The target is a putative transcriptional regulator from the Terrabacteria group.

Target sequence: MRELFHPTAEQMCLSTVLNALGDPTRLQIIKNLAHQEETTCACCNIDLTKSALSHHFKVLRESGIINVRIEGKQRFMSIRYDELDARFPGLLESVIRSI

Starting nanobody sequence: EVQLVESGGGVVQPGGSLRLSCAASGFPSPFLFSYWYRQAAGIERELIASINPLDEPKYVDSVKGRFTISRDNSENTMYLQMNSLRAEDTGLYYCAKRESGTLDGGGSWGGGQYVWGQGTLVTVSS

The two are predicted to dock like this:
Amino acid sequence: MRELFHPTAEQMCLSTVLNALGDPTRLQIIKNLAHQEETTCACCNIDLTKSALSHHFKVLRESGIINVRIEGKQRFMSIRYDELDARFPGLLESVIRSI
Amino acid sequence: EVQLVESGGGVVQPGGSLRLSCAASGFPSPFLFSYWYRQAAGIERELIASINPLDEPKYVDSVKGRFTISRDNSENTMYLQMNSLRAEDTGLYYCAKRESGTLDGGGSWGGGQYVWGQGTLVTVSS
């Protein structure tokens, strides 16, 4: 398996981040991830196929919003709160409060 | 860098109340995932309360219904309201934040570590 791409904070682009957040499914994923610091895909209670969910996670990961850490067979996902807030102050907090 | 300072500890009789505060300094917002731990003498620190970015608290059973975690991000402060205190609540109380980590230019995720305060002592005795 290839290494997963994660942009650095300096590589994050506001339009890409806003585009990634501009989808109801991805907003629900963010809400699910906000419950705890790190979780697996099985904690996301969304009625979609595994491949469709994988696409949404890829969009979020490649925009810089989430981190995906692989440990064995498990993918652990978390929101990159500190980096997003440093790059785009207040943006993610406002989005989370509005979901 | 984030620094955490606890206050509000003291001596109180059983059944009494105390409110602990945890003041943070630094950027970014330190209280998106925030924790209170306590440590009785000779025992490991025990997580007793947490709060997530959705303002959803969680408590261990021994404090549920008696303790309330809250935060005021405009003041960079987290609180623990402790009611109906018991002798077994005696200990050193810590606030904590886990850093979420950062990626460097090489794409390496530097996993977060806990940032701790120095603790504030709560003594429940008659």

Every structure and outcome here comes from computed predictions of the interface, and none from measurement.

What happens when the nanobody takes F33Y, L54I and D104E together? Computed binding goes down sharply. Binder F33 originally lies against target H35, Q36, E37 and Y81, and binder L54 against target A34 and H35, while binder D104 only grazes target T8. The swaps are conservative, yet the candidate cannot be placed reliably, so the start remains the working design.

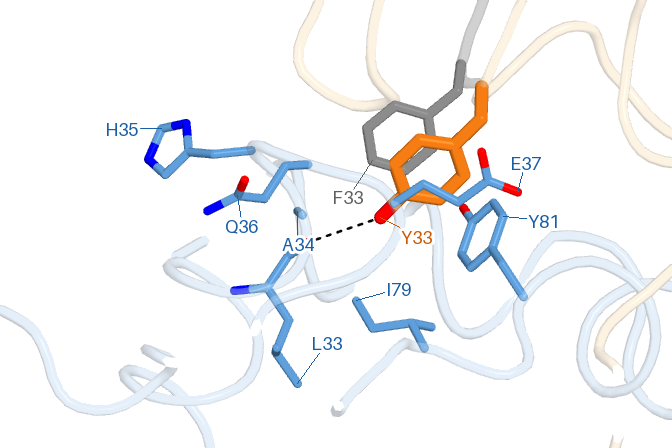
F33Y near target H35, Q36, E37 and Y81, with the old side chain gray, the new one orange and target residues blue. Only one of the repeated predictions is pictured each time, with dashes for its possible hydrogen bonds; the text counts only contacts that most of the models share.

How does F31L fare in CDR1? It is predicted to be beneficial. The phenylalanine has no lasting contact, whereas leucine settles against target Y81, L92 and E93, perhaps because a smaller, flexible hydrophobe fits there more easily. Binder S29 also gains a backbone hydrogen bond to target D82, as binder S100 loses one. F31L joins the working design.

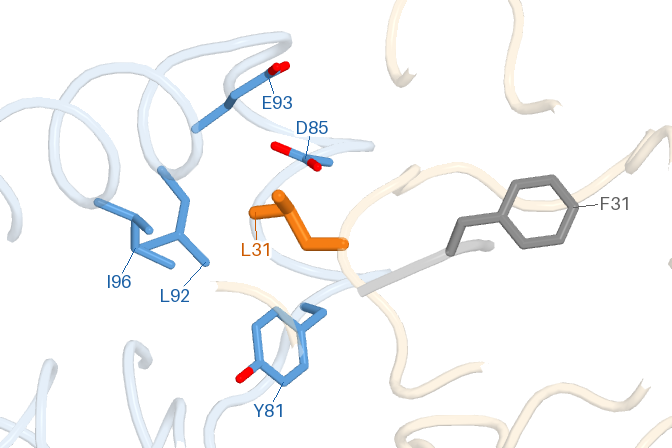
F31L near target Y81, L92 and E93, with the old binder overlaid on the new pose.

What does W109Y do in CDR3? The swap is predicted to be neutral. Tyrosine loses the tryptophan's hydrogen bond to target N67 but still rests on target N67 and R80, suggesting that the bond matters little. The working design keeps W109.

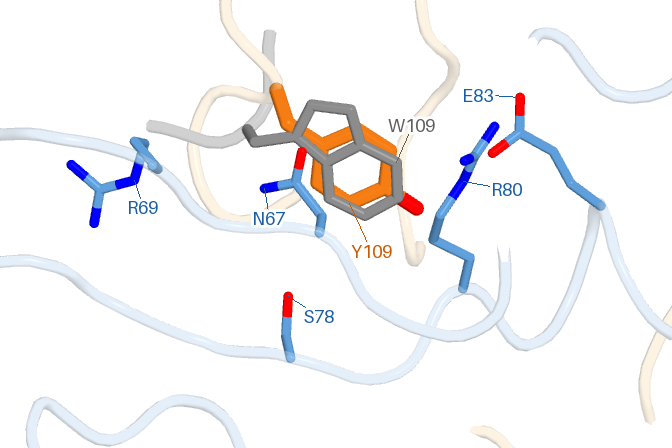
W109Y beside target N67 and R80.

What if N52H, S100L and W109Q arrive together? They are predicted to be severely damaging. Leucine lacks the hydroxyl with which binder S100 bonds to the backbone of target D82, and glutamine removes the ring lying on target N67 and R80. No dependable pose emerges to show which swap matters.

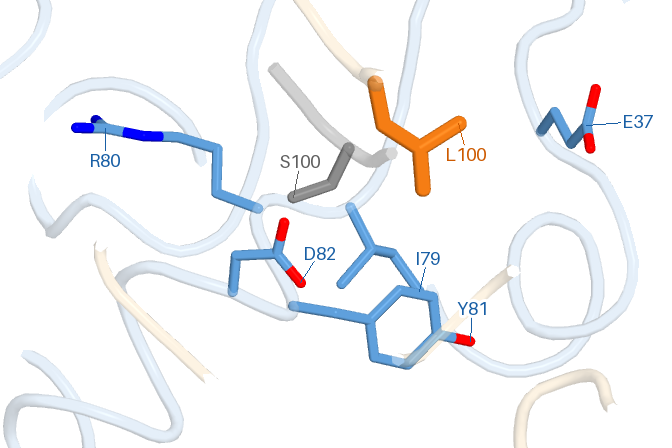
S100L beside target R80, Y81 and D82.

How does L54K alone affect the design? Computed binding falls steeply. This CDR2 leucine nestles against target A34 and H35, and with lysine the binder's placement becomes uncertain. A charged side chain probably suits this close nonpolar contact poorly.

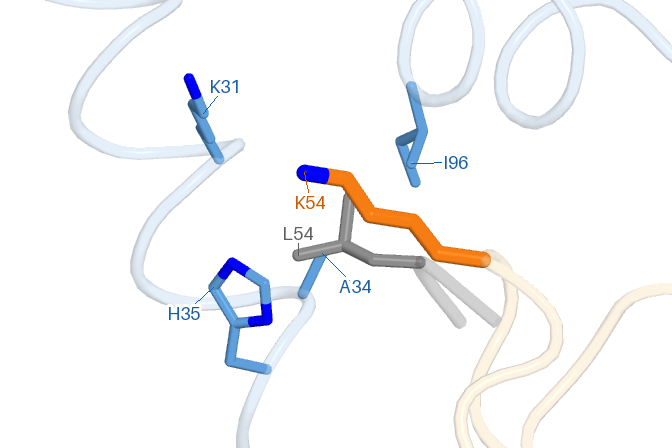
L54K among target K31, A34, H35 and I96.

What follows from F33P, R98Y and Q113T? The candidate is predicted to be strongly deleterious. Proline removes the ring spanning target A34 through E37 and Y81, and tyrosine cannot reproduce the salt bridge from binder R98 to target E37. Binder Q113 has no stable contact to lose. The complex is too uncertain to interpret further.

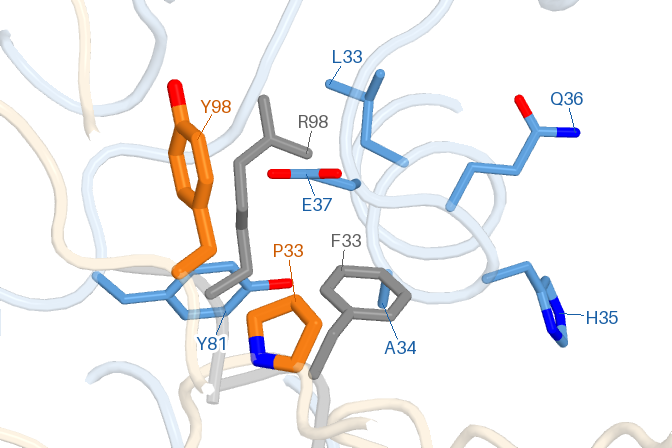
F33P and R98Y near target H35, E37 and Y81.

Where do P28T, W109R and Y114P lead? Computed binding stays about level. Binder T28 hydrogen-bonds to target D82, replacing proline's packing against target D82 and A86. Binder R109 lets go of target N67 and R80, and binder P114 loses the hydrogen bond to target E37. Those contacts may be dispensable or offset by the new bond. The swaps are not kept.

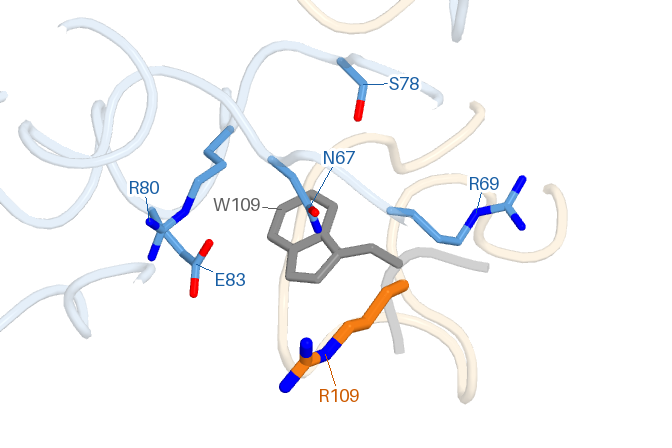
W109R near target N67, R69 and R80.

What is the effect of L32A, F33Y and L54F? Together they are predicted to be highly damaging. Alanine shortens the side chain touching target Y81 and D82, while the other swaps add bulk beside target A34 and H35. Lost packing or crowding could be responsible, but there is no credible pose to check.

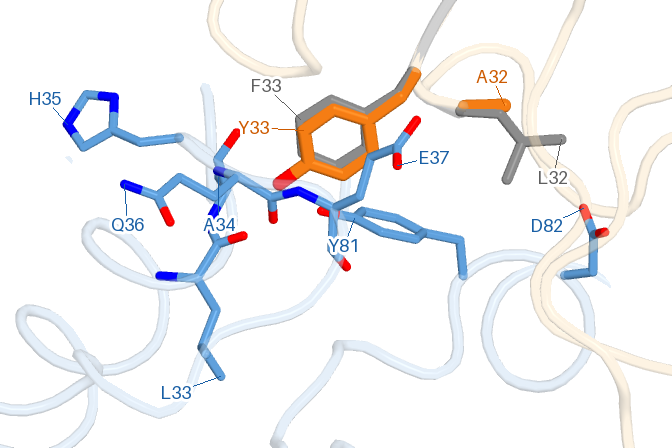
F33Y and L32A overlaid on the earlier pose, near target H35, Y81 and D82.

How does CDR2 respond to N52Q, L54M and E56T? Computed binding drops a long way. All three original residues sit by target H35, with binder E56 hydrogen-bonding to it. Threonine may be too short for that bond, though the candidate's own contacts cannot be resolved.

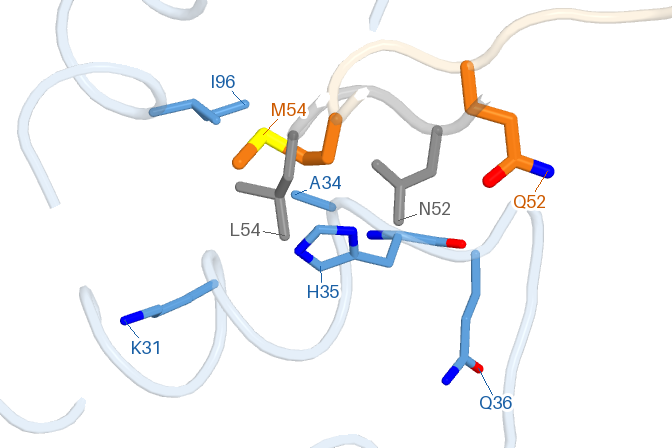
L54M and N52Q near target A34, H35 and Q36.

What about L54F by itself? It is predicted to be strongly deleterious, leaving no well-defined complex. Phenylalanine is hydrophobic like leucine, so the site at target A34 and H35 appears to select for size and shape too. The working design keeps L54.

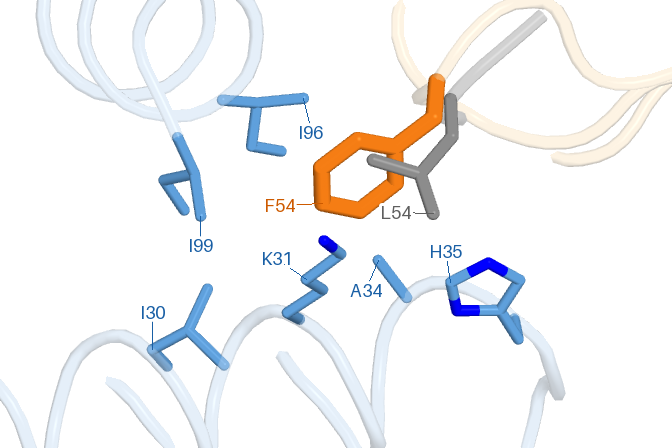
L54F among target K31, A34, H35 and I96.

What do R98Y, G101A, L103Y and W109Y do to the design? Computed binding goes up. Binder Y98 keeps packing against target E37 without the salt bridge. Binder Y103 retains target H6, reaches target T8 and makes a backbone hydrogen bond to target E83, which binder A101 only brushes. Binder Y109 moves to target E3. The larger ring at 103 may help, but no swap is isolated, and all four enter the working design.

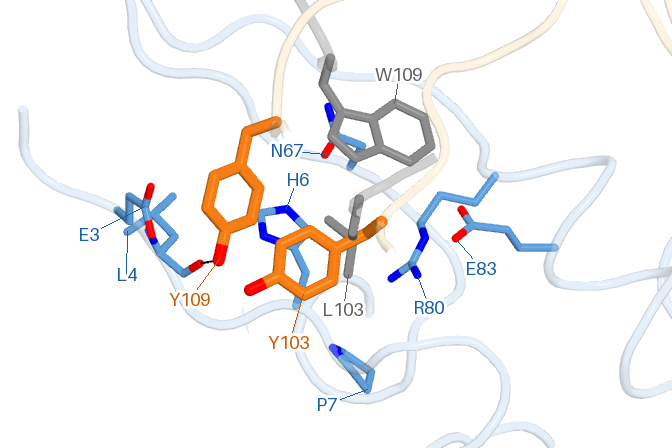
L103Y and W109Y near target E3, H6, R80 and E83.

How do L31W, Y98N, Y103A and G110A fare? They are predicted to be very damaging. Binder W31 adds contacts with target D85 and I96, and binder N98 hydrogen-bonds to target E37. However, binder A103 loses target H6 and T8, and binder S29 loses target Y81 and its backbone bond to target D82. Tryptophan may displace CDR1 even while touching more of the target.

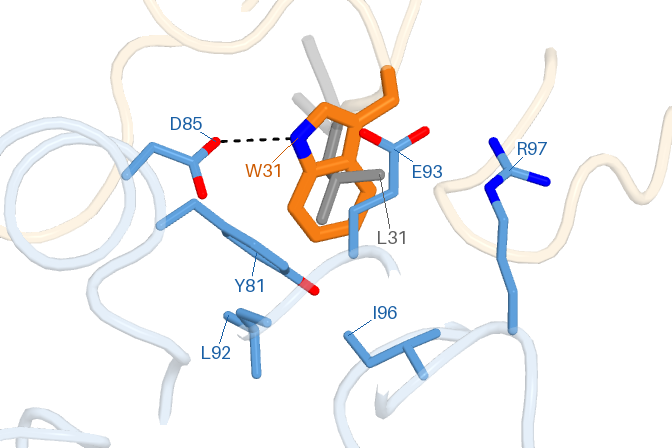
L31W among target Y81, D85, L92, E93 and I96.

What comes of F33Q, Y35R and E99R? Computed binding goes down. Binder R35 forms a salt bridge with target E37, and binder R99 removes a like-charge pairing with target D82 but scarcely reaches it. Binder Q33 keeps only target E37 from the phenylalanine's broad footprint, a plausible cause of the decline.

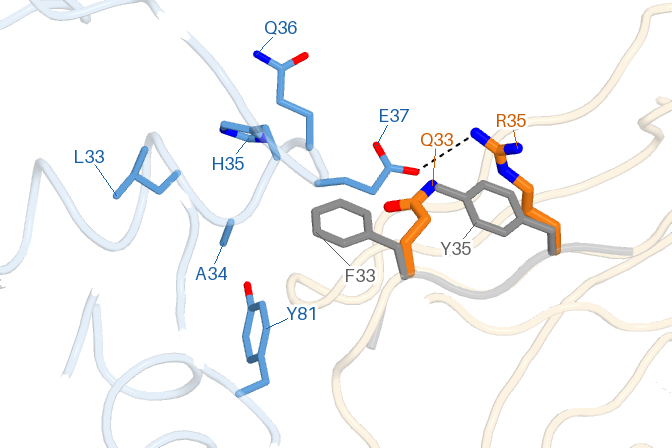
F33Q and Y35R near target H35, E37 and Y81.

What happens with S29G, L54V, Y98D and D104Y? The combination is predicted to be severely deleterious, and its pose is unreliable. Glycine strips the serine nestled against target Y81, D82 and D85, valine shortens binder L54, and aspartate at 98 brings negative charge toward target E37. Any of these could contribute.

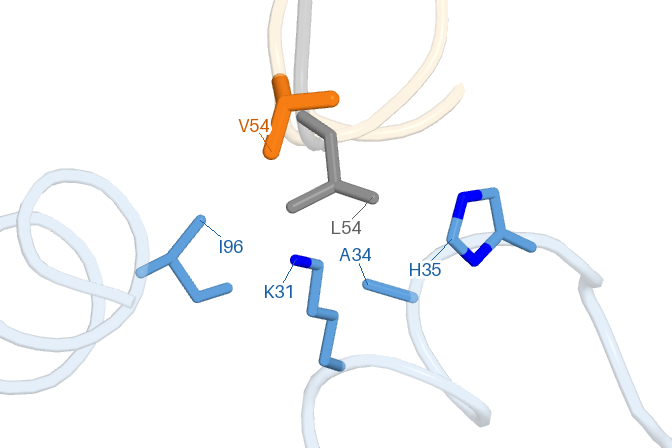
L54V overlaid on the earlier pose, near target A34 and H35.

How does the design take L32D, E56D and G111A? Computed binding plunges. Aspartate at 32 would put an acid beside target D82, where leucine packs, and aspartate at 56 shortens the reach toward target H35. Without a trustworthy pose, both explanations remain inferences.

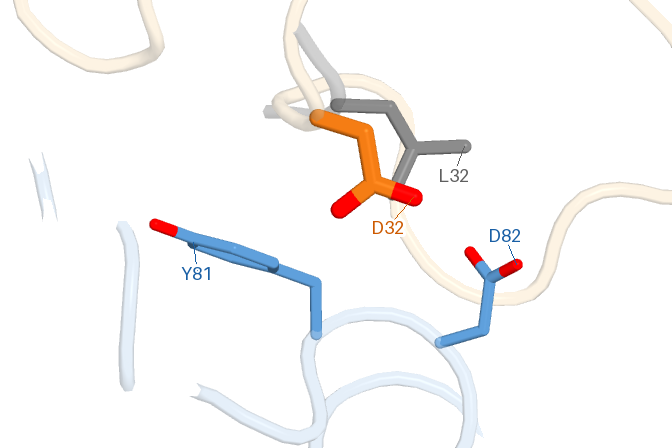
L32D overlaid on the earlier pose, beside target Y81 and D82.

What do L32H, Y35N, E56D and E99D change? They are predicted to be deleterious. Binder H32 trades packing against target Y81 and D82 for a hydrogen bond to the latter. The shorter binder N35 and D56 lose hydrogen bonds to target E37 and H35, respectively, and binder D99 leaves negative charge near target D82.

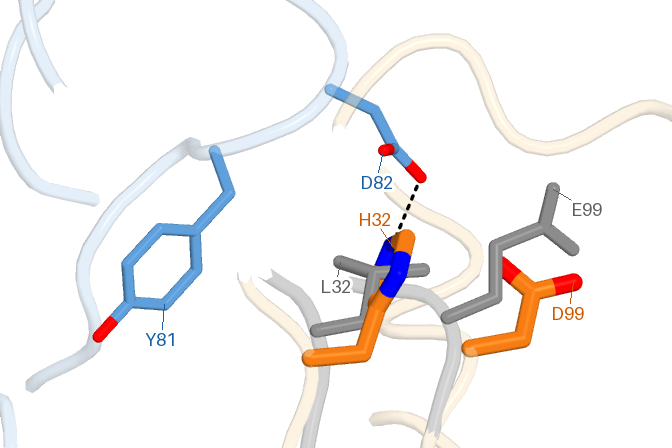
L32H and E99D beside target Y81 and D82.

Where do S29R, L32F and E56L take computed binding? It goes far down. Binder R29 forms a salt bridge with target D82, but the pose shifts: binder F32 has no steady partner, and binder L56 meets target I96 and R97 instead of H35. The new contacts apparently cannot replace the original fit.

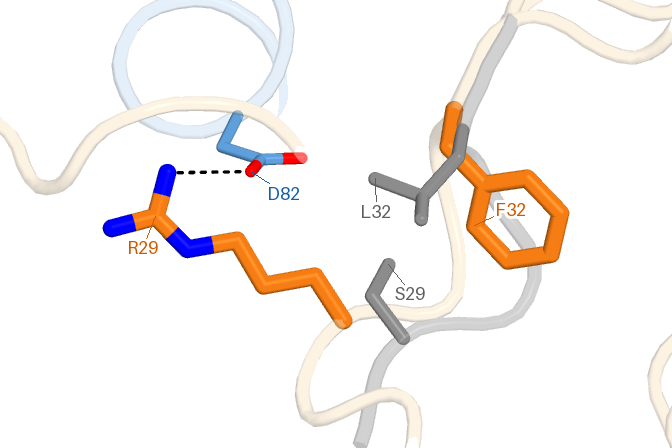
S29R and L32F near target D82, with the old binder overlaid on the new pose.

What about Y35W, N52H, P53Q and E56Y? This candidate is predicted to be highly damaging, with no settled placement. It replaces the proline resting on target A34 and Y81, and puts bulkier rings where the binder hydrogen-bonds to target E37 and H35. Crowding is one possible cause.

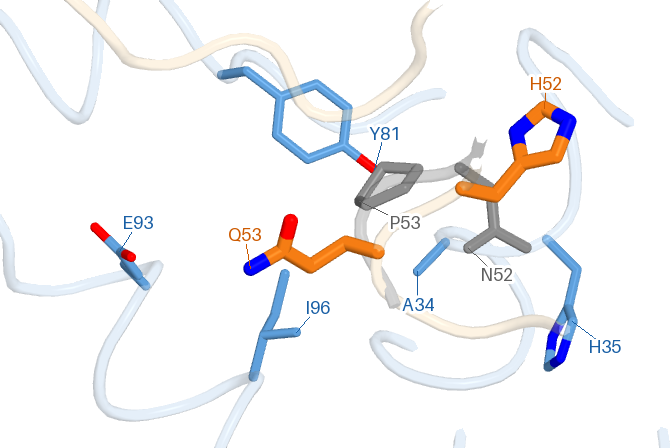
P53Q and N52H overlaid on the earlier pose, near target A34, H35 and Y81.

What results from E99R, T102S and S108E? They are predicted to be advantageous. Binder R99 turns a like-charge pairing with target D82 into a salt bridge, and binder S102 exchanges packing for a hydrogen bond with target E83. Binder E108 makes no lasting contact. Better matching of this acidic patch probably helps, though E99R forms no such bridge when combined with F33Q and Y35R. All three swaps are kept.

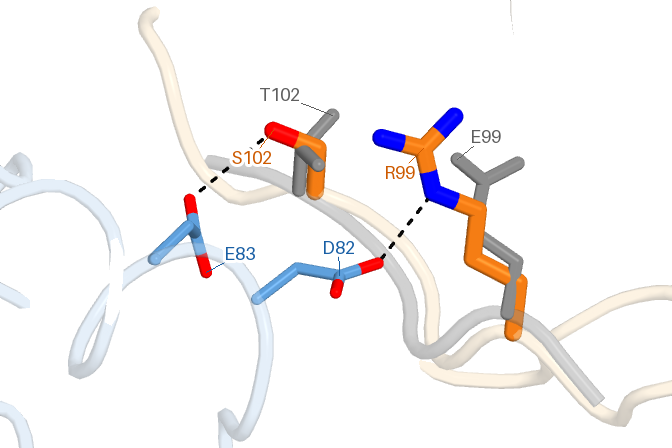
E99R and T102S beside target D82 and E83.

This working design is the best overall, with computed binding far above the start. It carries F31L, R98Y, E99R, G101A, T102S, L103Y, S108E and W109Y.

Final sequence: EVQLVESGGGVVQPGGSLRLSCAASGFPSPLLFSYWYRQAAGIERELIASINPLDEPKYVDSVKGRFTISRDNSENTMYLQMNSLRAEDTGLYYCAKYRSASYDGGGEYGGGQYVWGQGTLVTVSS

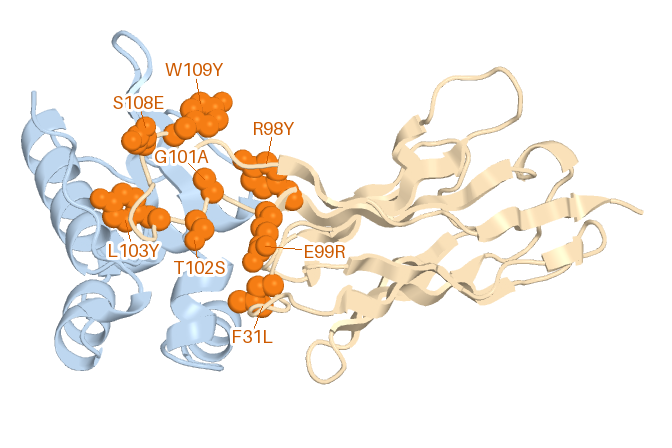
The final complex, with the target pale blue, the binder pale orange and side chains that differ from the start as orange spheres.

The predictions favor a closely fitted hydrophobic core: binder L31 and L32 around target Y81, with binder F33, P53 and L54 covering the patch at target A34 and H35. Around it they favor a small S29, and hydrogen bonds from binder Y35 to target E37 and from binder E56 to target H35. In CDR3 they favor arginine at 99 and serine at 102 facing target D82 and E83, with tyrosines at 98 and 103, while position 109 is more forgiving. Apart from those at 31, 54 and 109, these preferences rest on combined swaps. The predictions argue against replacing binder L54, removing the ring at 33, putting bulky aromatics at 31, or placing acids opposite target E37 and D82.